Mutational analysis of a minibinder against a LamG domain-containing protein

Target, a LamG domain-containing protein from Cyclobacteriaceae (possibly a single domain of it): QSLIDHSGNGYHATLQSTANVEWVSGIEGLGLSLNGWANRFAKLPHQNGLEFTEKITISAWVRPNALHKGTIVSKADGNGFEFWLDSNGQLEFRLNRGNNGSQYRMRSTYNYSGDIGKWVHLAATFDGTTMRVFVNGQEDKSQSFTPFTIGTNSGDLVIGALGTIQRLNGSLDELRLYNRALDPAEILLLANG

Starting 63-residue minibinder: MEPIYELSFRRLKPVEEIPSDSGDPSEYRLTVEDKDGERRTYEVFVRRYPDGLITYRPLEELS

A model of the two together, with the target as the first chain:
């Protein structure tokens, strides 16, 4: 089943389950229900337009059902990007480079264990040196690195999993990817929208 | 600034939910309105949770 890309770029992902899409009551309107089982995650084959090397923003509304390792979005194969919920309640933002993702990562001070069953707006940005994570439009943490570029890969964009593992048990809406680092005012606008 | 990728269901607003005449008490006709005011009706299975969450599973595959 196809999940329509609303950016206008035609990057329509395919749900990997034989089950129909399941809607959920969202923060407004509807949202996408994922449950961590039955292969309810989506894939889009590699697109050149999704090779972010300099800067990136990931944002989404997320409603976690439980503490787990649950991926919001990934395009990672030794290189690339990941944004996920960890089982200890932290968020992790990873910009993999040369199979060295553990050195190019940021883990939140925010803990989503207090927000199980609630919609939370989550965002992560990278501007070439500094990773930032935002919760409900407010910066949670920033972490600076020696300047680096994000490694590229020819792998799938995956929504709700890392490859086929770390499947999200929760719901998503308004998943957005940008090839720039949105500023705090822009992030706040997304969280209030 | 427009995103490179956007997956959004928020644009779909449920505006009417009527029991289906199928005989199954969990089946409904759900009318959804988009941001332009255009409406579509879907046959859905509805599940309601004690915390107020509602899920809708379309009975036919969406195109």

In the starting model, the binder's first strand paired with target residues Glu174 to Leu177, and the following loop crossed target Glu28 to Leu32. Its fifth strand ran along target Asn20 to Ser25, a stretch that includes Trp23.

All structures and binding outcomes were computed, and none was tested by experiment. Each mutant was made from, and compared with, the best binder so far, called the parent.

1. L30I changed a third-strand binder leucine that lay against target Trp23. Predicted binding was essentially unchanged, and the parent was kept. Ile30 also touched Trp23, suggesting that either branching pattern suited this contact.

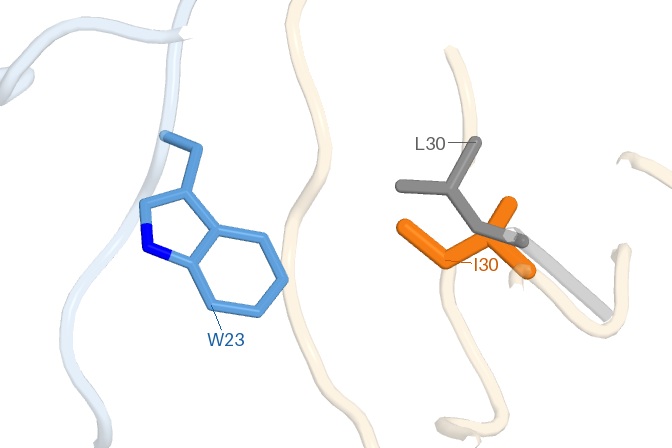
L30I beside target Trp23, with the old side chain in gray, the new one in orange and the target in blue. Throughout, dashed lines are the polar contacts of just the one model drawn; the discussion ignores those that don't recur across predictions.

2. E6P was combined with T55F. Binder Glu6 had formed a backbone hydrogen bond with target His6 and a salt bridge with Arg176, while binder Thr55 touched target Glu22 and Val24. The pair was predicted to weaken binding greatly, and the mutant could not be placed reliably. Proline lacks both an amide hydrogen and a charge, a plausible cause, although Phe55 may have contributed.

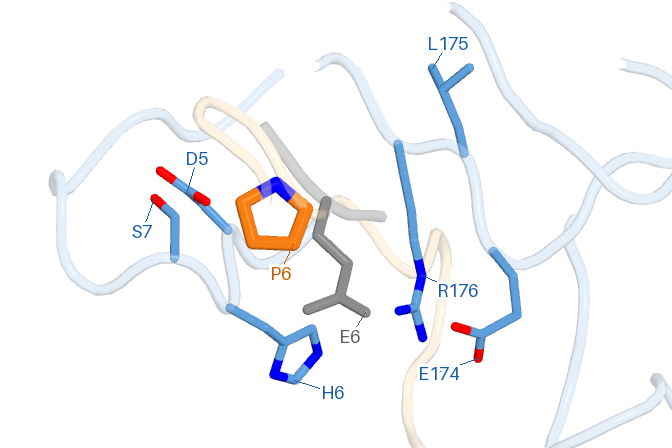
E6P with target Asp5, His6, Ser7 and Arg176.

3. Y5F and E61R were made together. Binder Tyr5 had nestled among target Asp5, Tyr11, Leu157, Ile159, Leu175 and Leu177, whereas binder Glu61 only grazed target Gln1 and Asn20. Weaker binding was predicted. Phe5 kept the same neighbors and Arg61 made no lasting contact, so the contacts did not show whether the missing hydroxyl or the reversed charge was responsible.

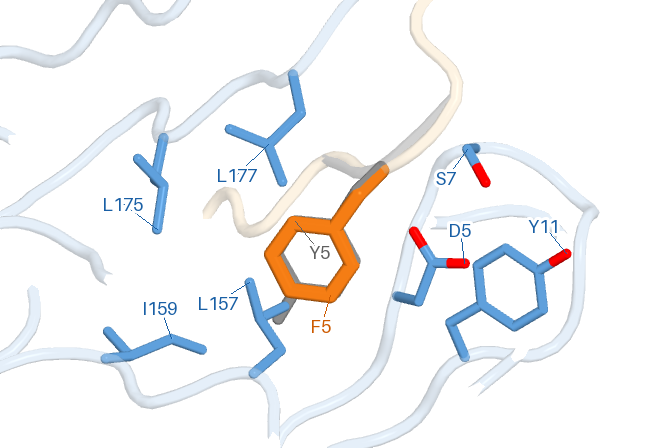
Y5F among target Asp5, Tyr11, Leu157, Ile159, Leu175 and Leu177.

4. Y49F and Y56W replaced two binder tyrosines. Tyr49 had no stable target contact, while Tyr56 paired with the backbone of target Trp23 and rested on target Trp23 and Leu30. The mutations were predicted to strengthen binding, and this mutant became the parent. Trp56 additionally reached target Val24 and Ser25, and target Glu22 gained a salt bridge from binder Arg47 and a hydrogen bond from binder Thr55. As Phe49 stayed off the interface, the broader indole ring was the likelier cause, though it was not tested alone.

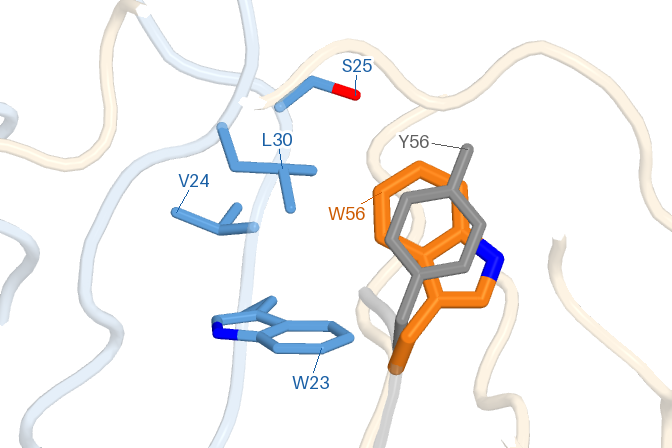
Y56W with target Trp23, Val24, Ser25 and Leu30.

5. E6T and L7Y altered neighbors in the binder's first strand. Glu6 had engaged target Asp5, His6, Ser7 and Arg176, and Leu7 had touched target Leu3 while pairing with the backbone of Glu174 and Leu175. Predicted binding fell sharply, and no dependable complex emerged. Loss of the salt bridge, crowding by the tyrosine ring, or both could have been responsible.

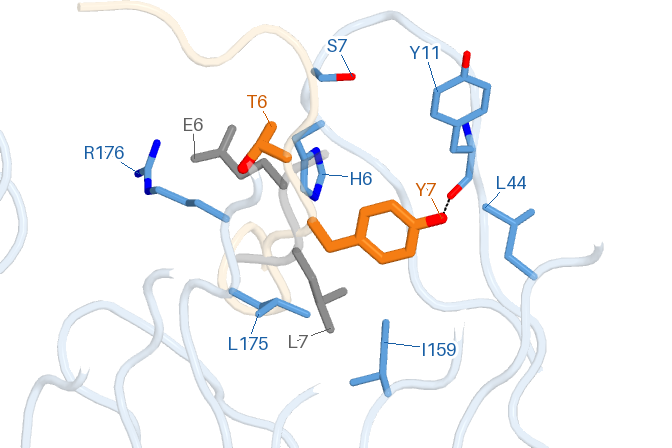
L7Y and E6T near target His6, Ile159, Leu175 and Arg176.

6. Y5L was paired with the reversion W56Y. Binder Tyr5 had occupied the largely hydrophobic pocket around target Leu157, and binder Trp56 had covered target Trp23 to Ser25 and Leu30. This combination was predicted to weaken binding markedly. Leu5 fell short of target Ile159 and Leu175, Tyr56 gave up target Val24 and Ser25, and binder Phe9 lost its backbone bond to target Leu30. Reduced packing on both strands probably contributed.

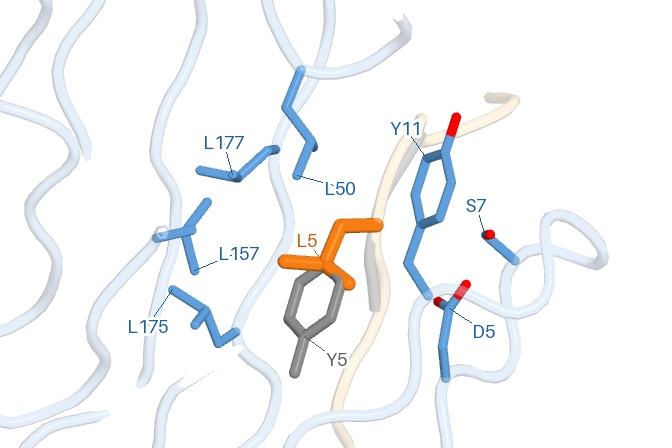
Y5L among target Asp5, Tyr11, Leu157, Leu175 and Leu177.

7. P58V replaced a fifth-strand proline that touched target Trp23 and hydrogen-bonded through its backbone to target Asn20. The mutation was predicted to strengthen binding and was carried forward. Val58 kept those contacts and added packing and a backbone hydrogen bond with target Val21, although the bond from binder Thr55 to target Glu22 was lost. Valine supplies the amide hydrogen that proline lacks, which likely extended the strand pairing.

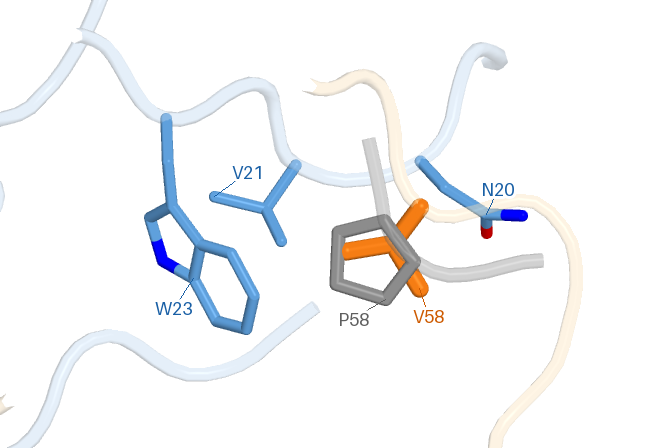
P58V with target Asn20, Val21 and Trp23.

8. P3I accompanied V58K. Binder Pro3 had lain on target Arg176 and Tyr178, and binder Val58 on target Val21 and Trp23. The mutant was predicted to bind more weakly. Both new residues retained these partners, but binder Val32 lost contact with target Trp23, and binder Leu59 lost its backbone bond to target Asn20. These indirect changes could not be assigned to either mutation.

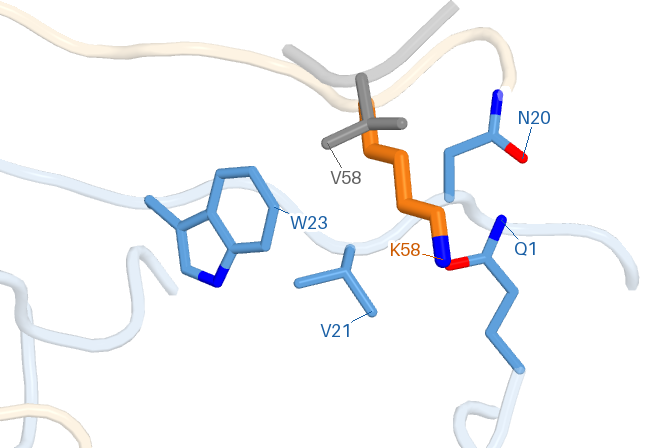
V58K with target Gln1, Asn20, Val21 and Trp23.

9. I4V shortened a first-strand side chain that contacted target Phe52, Tyr178 and Asn179. Predicted binding stayed about level, so Ile4 was retained. Val4 preserved the packing and the backbone bonds to target Ser7, Asn9 and Leu177, implying that the extra carbon of isoleucine added little.

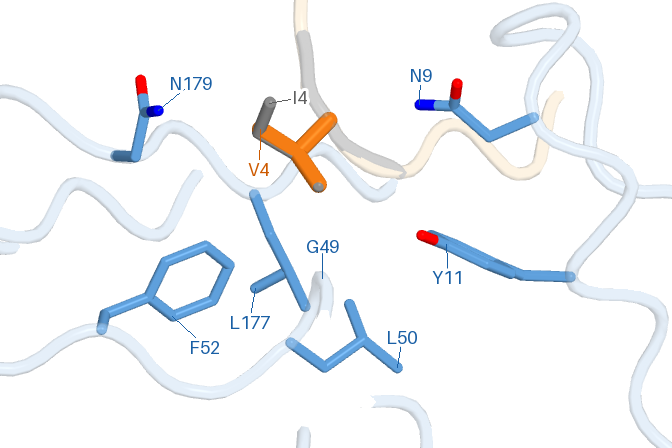
I4V near target Asn9, Phe52, Leu177 and Asn179.

10. R11H and R57I removed two binder arginines. Arg11, in a loop, had no persistent contact in this parent, while Arg57 lay against target Glu22 and close to target Arg40. Together they were predicted to strengthen binding, giving a new parent. His11 remained free of the target, Ile57 still touched Glu22, and binder Thr55 regained its hydrogen bond to that residue. The salt bridge from binder Asp51 to target Arg63 was lost, as was the pairing of binder Ile54 with target Ser25. Relief of repulsion from Arg40 was a plausible explanation, but neither mutation was isolated.

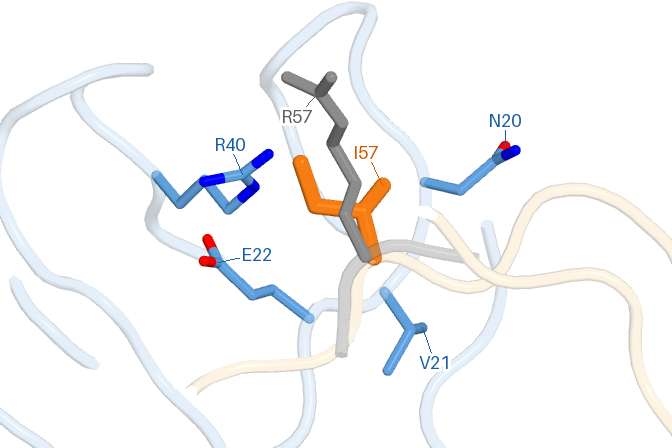
R57I with target Asn20, Val21, Glu22 and Arg40.

11. Y5L and E6P were combined in the first strand, where Tyr5 had filled its target pocket and Glu6 had bonded to target His6 and Arg176. The result was weaker predicted binding. Leu5 now met target Glu174 and Arg176, while Pro6 took over target Ile159 and Leu175. Binder Ile4 also lost its backbone bonds to target Ser7 and Asn9, suggesting that the strand had slipped out of register.

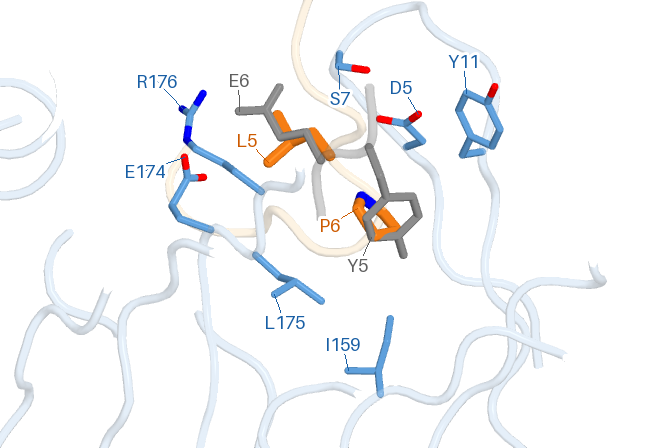
Y5L and E6P with target Ile159, Glu174, Leu175 and Arg176.

12. R47E was made with L59M. Binder Arg47, on the fourth strand, had formed a salt bridge with target Glu22 near target Arg40, and binder Leu59 had only brushed target Asn20. A large loss of binding was predicted, with no well-defined binding mode. Glu47 may have been repelled by Glu22, although an effect of Met59 could not be excluded.

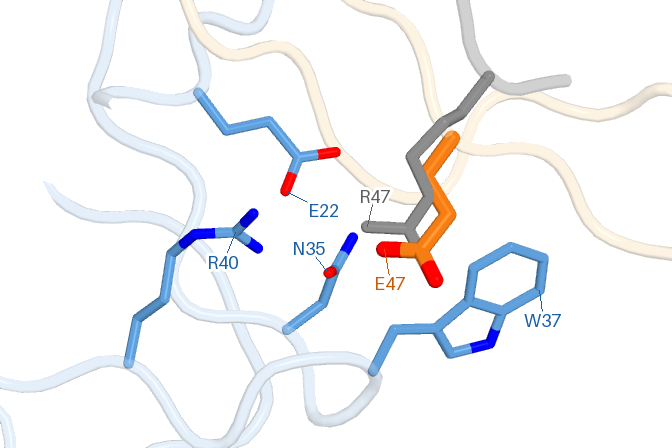
R47E overlaid on the parent's pose, with target Glu22, Asn35, Trp37 and Arg40.

13. F9A removed a ring in the binder loop that had contacted target Trp23, Leu30, Gly31 and Leu32. The truncation was predicted to weaken binding. Ala9 kept its backbone bonds to target Leu30 and Asp173 but packed against that leucine alone, and binder Val58 lost its bond to target Asn20. The backbone bonds apparently could not make up for the lost hydrophobic coverage.

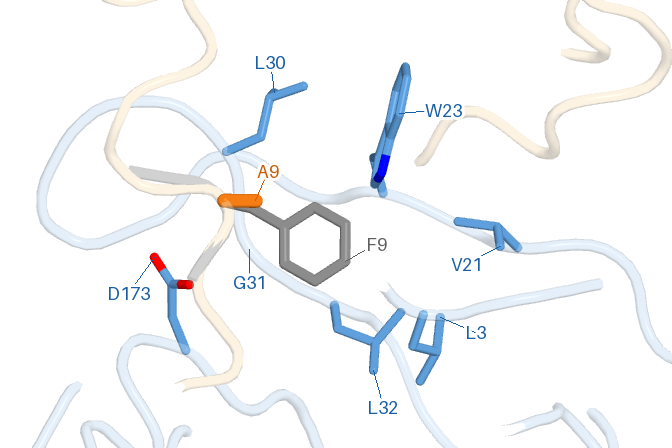
F9A with target Trp23, Leu30, Gly31, Leu32 and Asp173.

14. H11D and V58N changed binder His11, which had no regular target partner, and binder Val58, which paired with target Val21 and touched Trp23. They were predicted to weaken binding substantially. Asn58 held only the backbone bond to target Asn20, Asp11 found no stable partner, and binder Arg10 lost its salt bridge with target Glu28. Asparagine's low strand propensity and an added negative charge near an acidic patch were both possible causes.

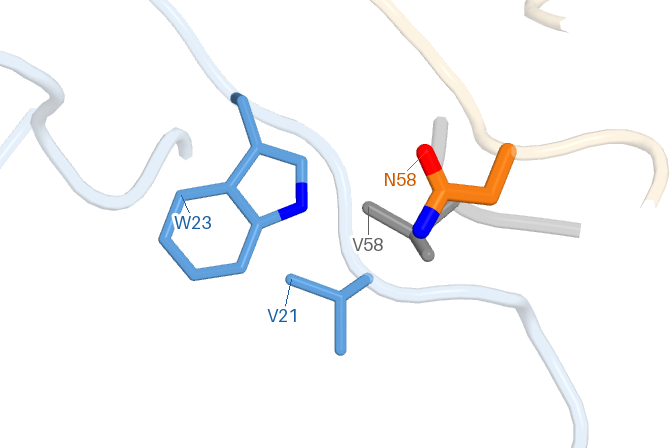
V58N beside target Val21 and Trp23.

15. I4W was coupled with P14V. Binder Ile4 had sat against target Phe52, Tyr178 and Asn179, and second-strand Pro14 against target Leu30. Binding was predicted to be much weaker, and the mutant's placement was uncertain. Tryptophan may have been too large for a site that accepted isoleucine and valine, but the loss of Pro14 could also have mattered.

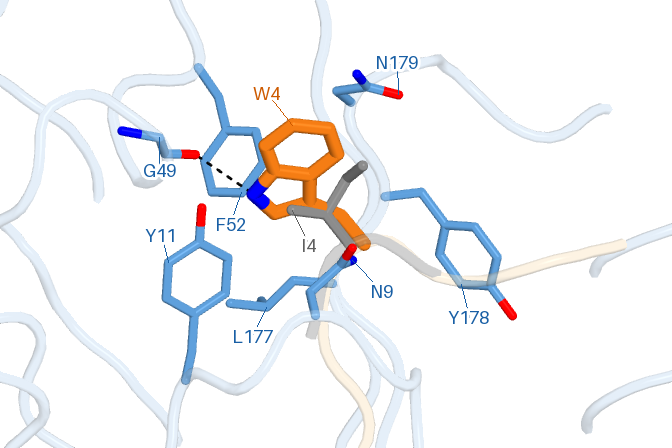
I4W near target Phe52, Leu177, Tyr178 and Asn179.

16. P3F and P14E replaced binder prolines that had touched target Arg176 and Tyr178 (Pro3) and target Leu30 (Pro14). The mutations were predicted to weaken binding severely. Without a reliable complex, the cause remained unclear. Both prolines may have restrained the backbone, and glutamate would be an unlikely match for a leucine surface.

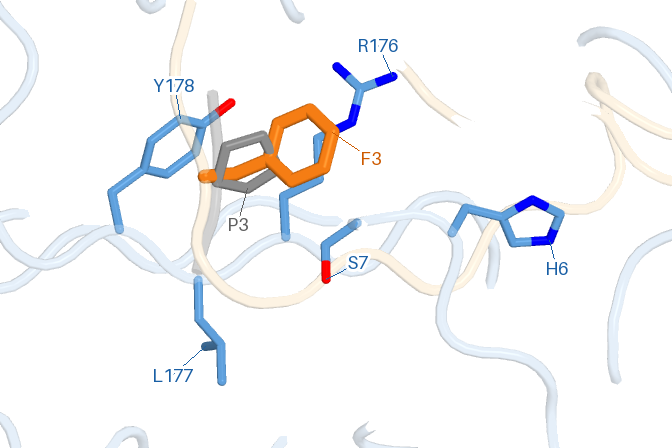
P3F near target Arg176, Leu177 and Tyr178.

17. R47M neutralized the binder arginine that bridged to target Glu22 and lay near target Arg40. It was predicted to weaken binding. Met47 made no sustained contact, although binder Asp51 and Ile54 recovered their bonds to target Arg63 and Ser25, respectively. The attraction to Glu22 therefore seemed to outweigh any repulsion from Arg40, consistent with the mutant carrying R47E.

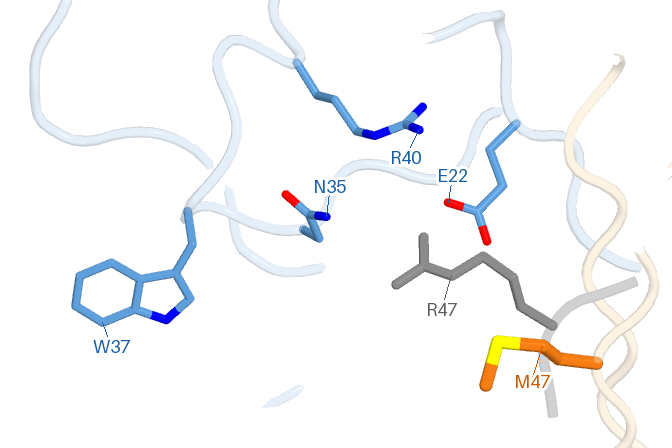
R47M with target Glu22, Asn35, Trp37 and Arg40.

18. I54D placed a charge at a fifth-strand position that had only skimmed target Val24 and Ser25. Predicted binding dropped steeply, and no credible arrangement of the complex was found. Such marginal contacts did not explain the loss. Aspartate, a poor strand former, may instead have disturbed the binder's own fold.

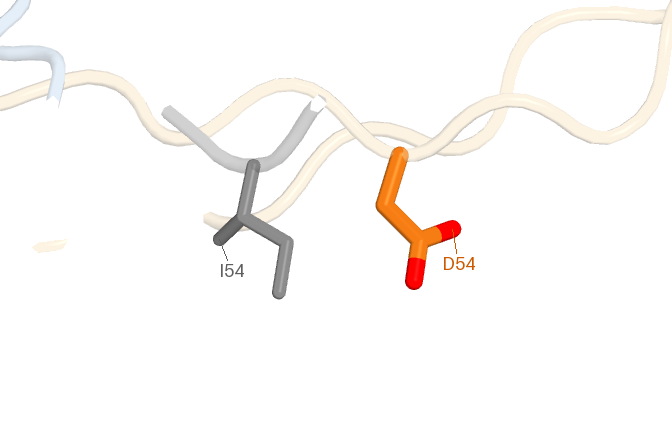
I54D overlaid on the parent's pose, with no target residue near enough to be drawn.

The best design overall was mutant 10, which carried R11H, Y49F, Y56W, R57I and P58V. Its interface was modelled with confidence, and it was predicted to bind far more strongly than the starting design.

Final sequence: MEPIYELSFRHLKPVEEIPSDSGDPSEYRLTVEDKDGERRTYEVFVRRFPDGLITWIVLEELS

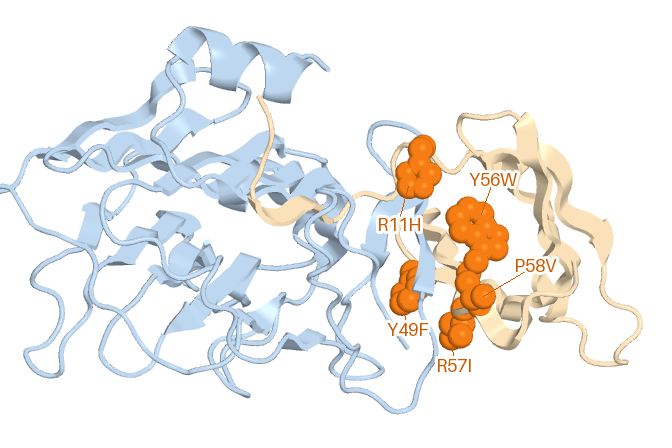
The final complex, with the target in pale blue, the binder in pale orange and side chains that differ from the start as orange spheres.

Overall, the predictions favored a binder that paired its strands with two target segments, Glu174 to Leu177 and Val21 to Trp23. On the binder's first strand, they favored isoleucine or valine at position 4, tyrosine at 5 for the hydrophobic pocket, glutamate at 6 facing target Arg176, and leucine at 7, although the evidence for positions 5 to 7 came from double mutants. The patch around target Trp23 and Leu30 was best covered by the binder's aromatic Phe9 and Trp56, with leucine or isoleucine at binder position 30. Valine at binder position 58 combined packing with a free backbone amide. Near target Glu22 and Arg40, the preferred binder arrangement was arginine at 47 and, less certainly, an uncharged side chain at 57.

The predictions disfavored removing the binder's Phe9 ring or Arg47 charge, or placing aspartate at 54. Double mutants also argued against proline at binder position 6, leucine at 5, bulky aromatics at 4 or 7, lysine or asparagine at 58, and replacement of Pro3 or Pro14.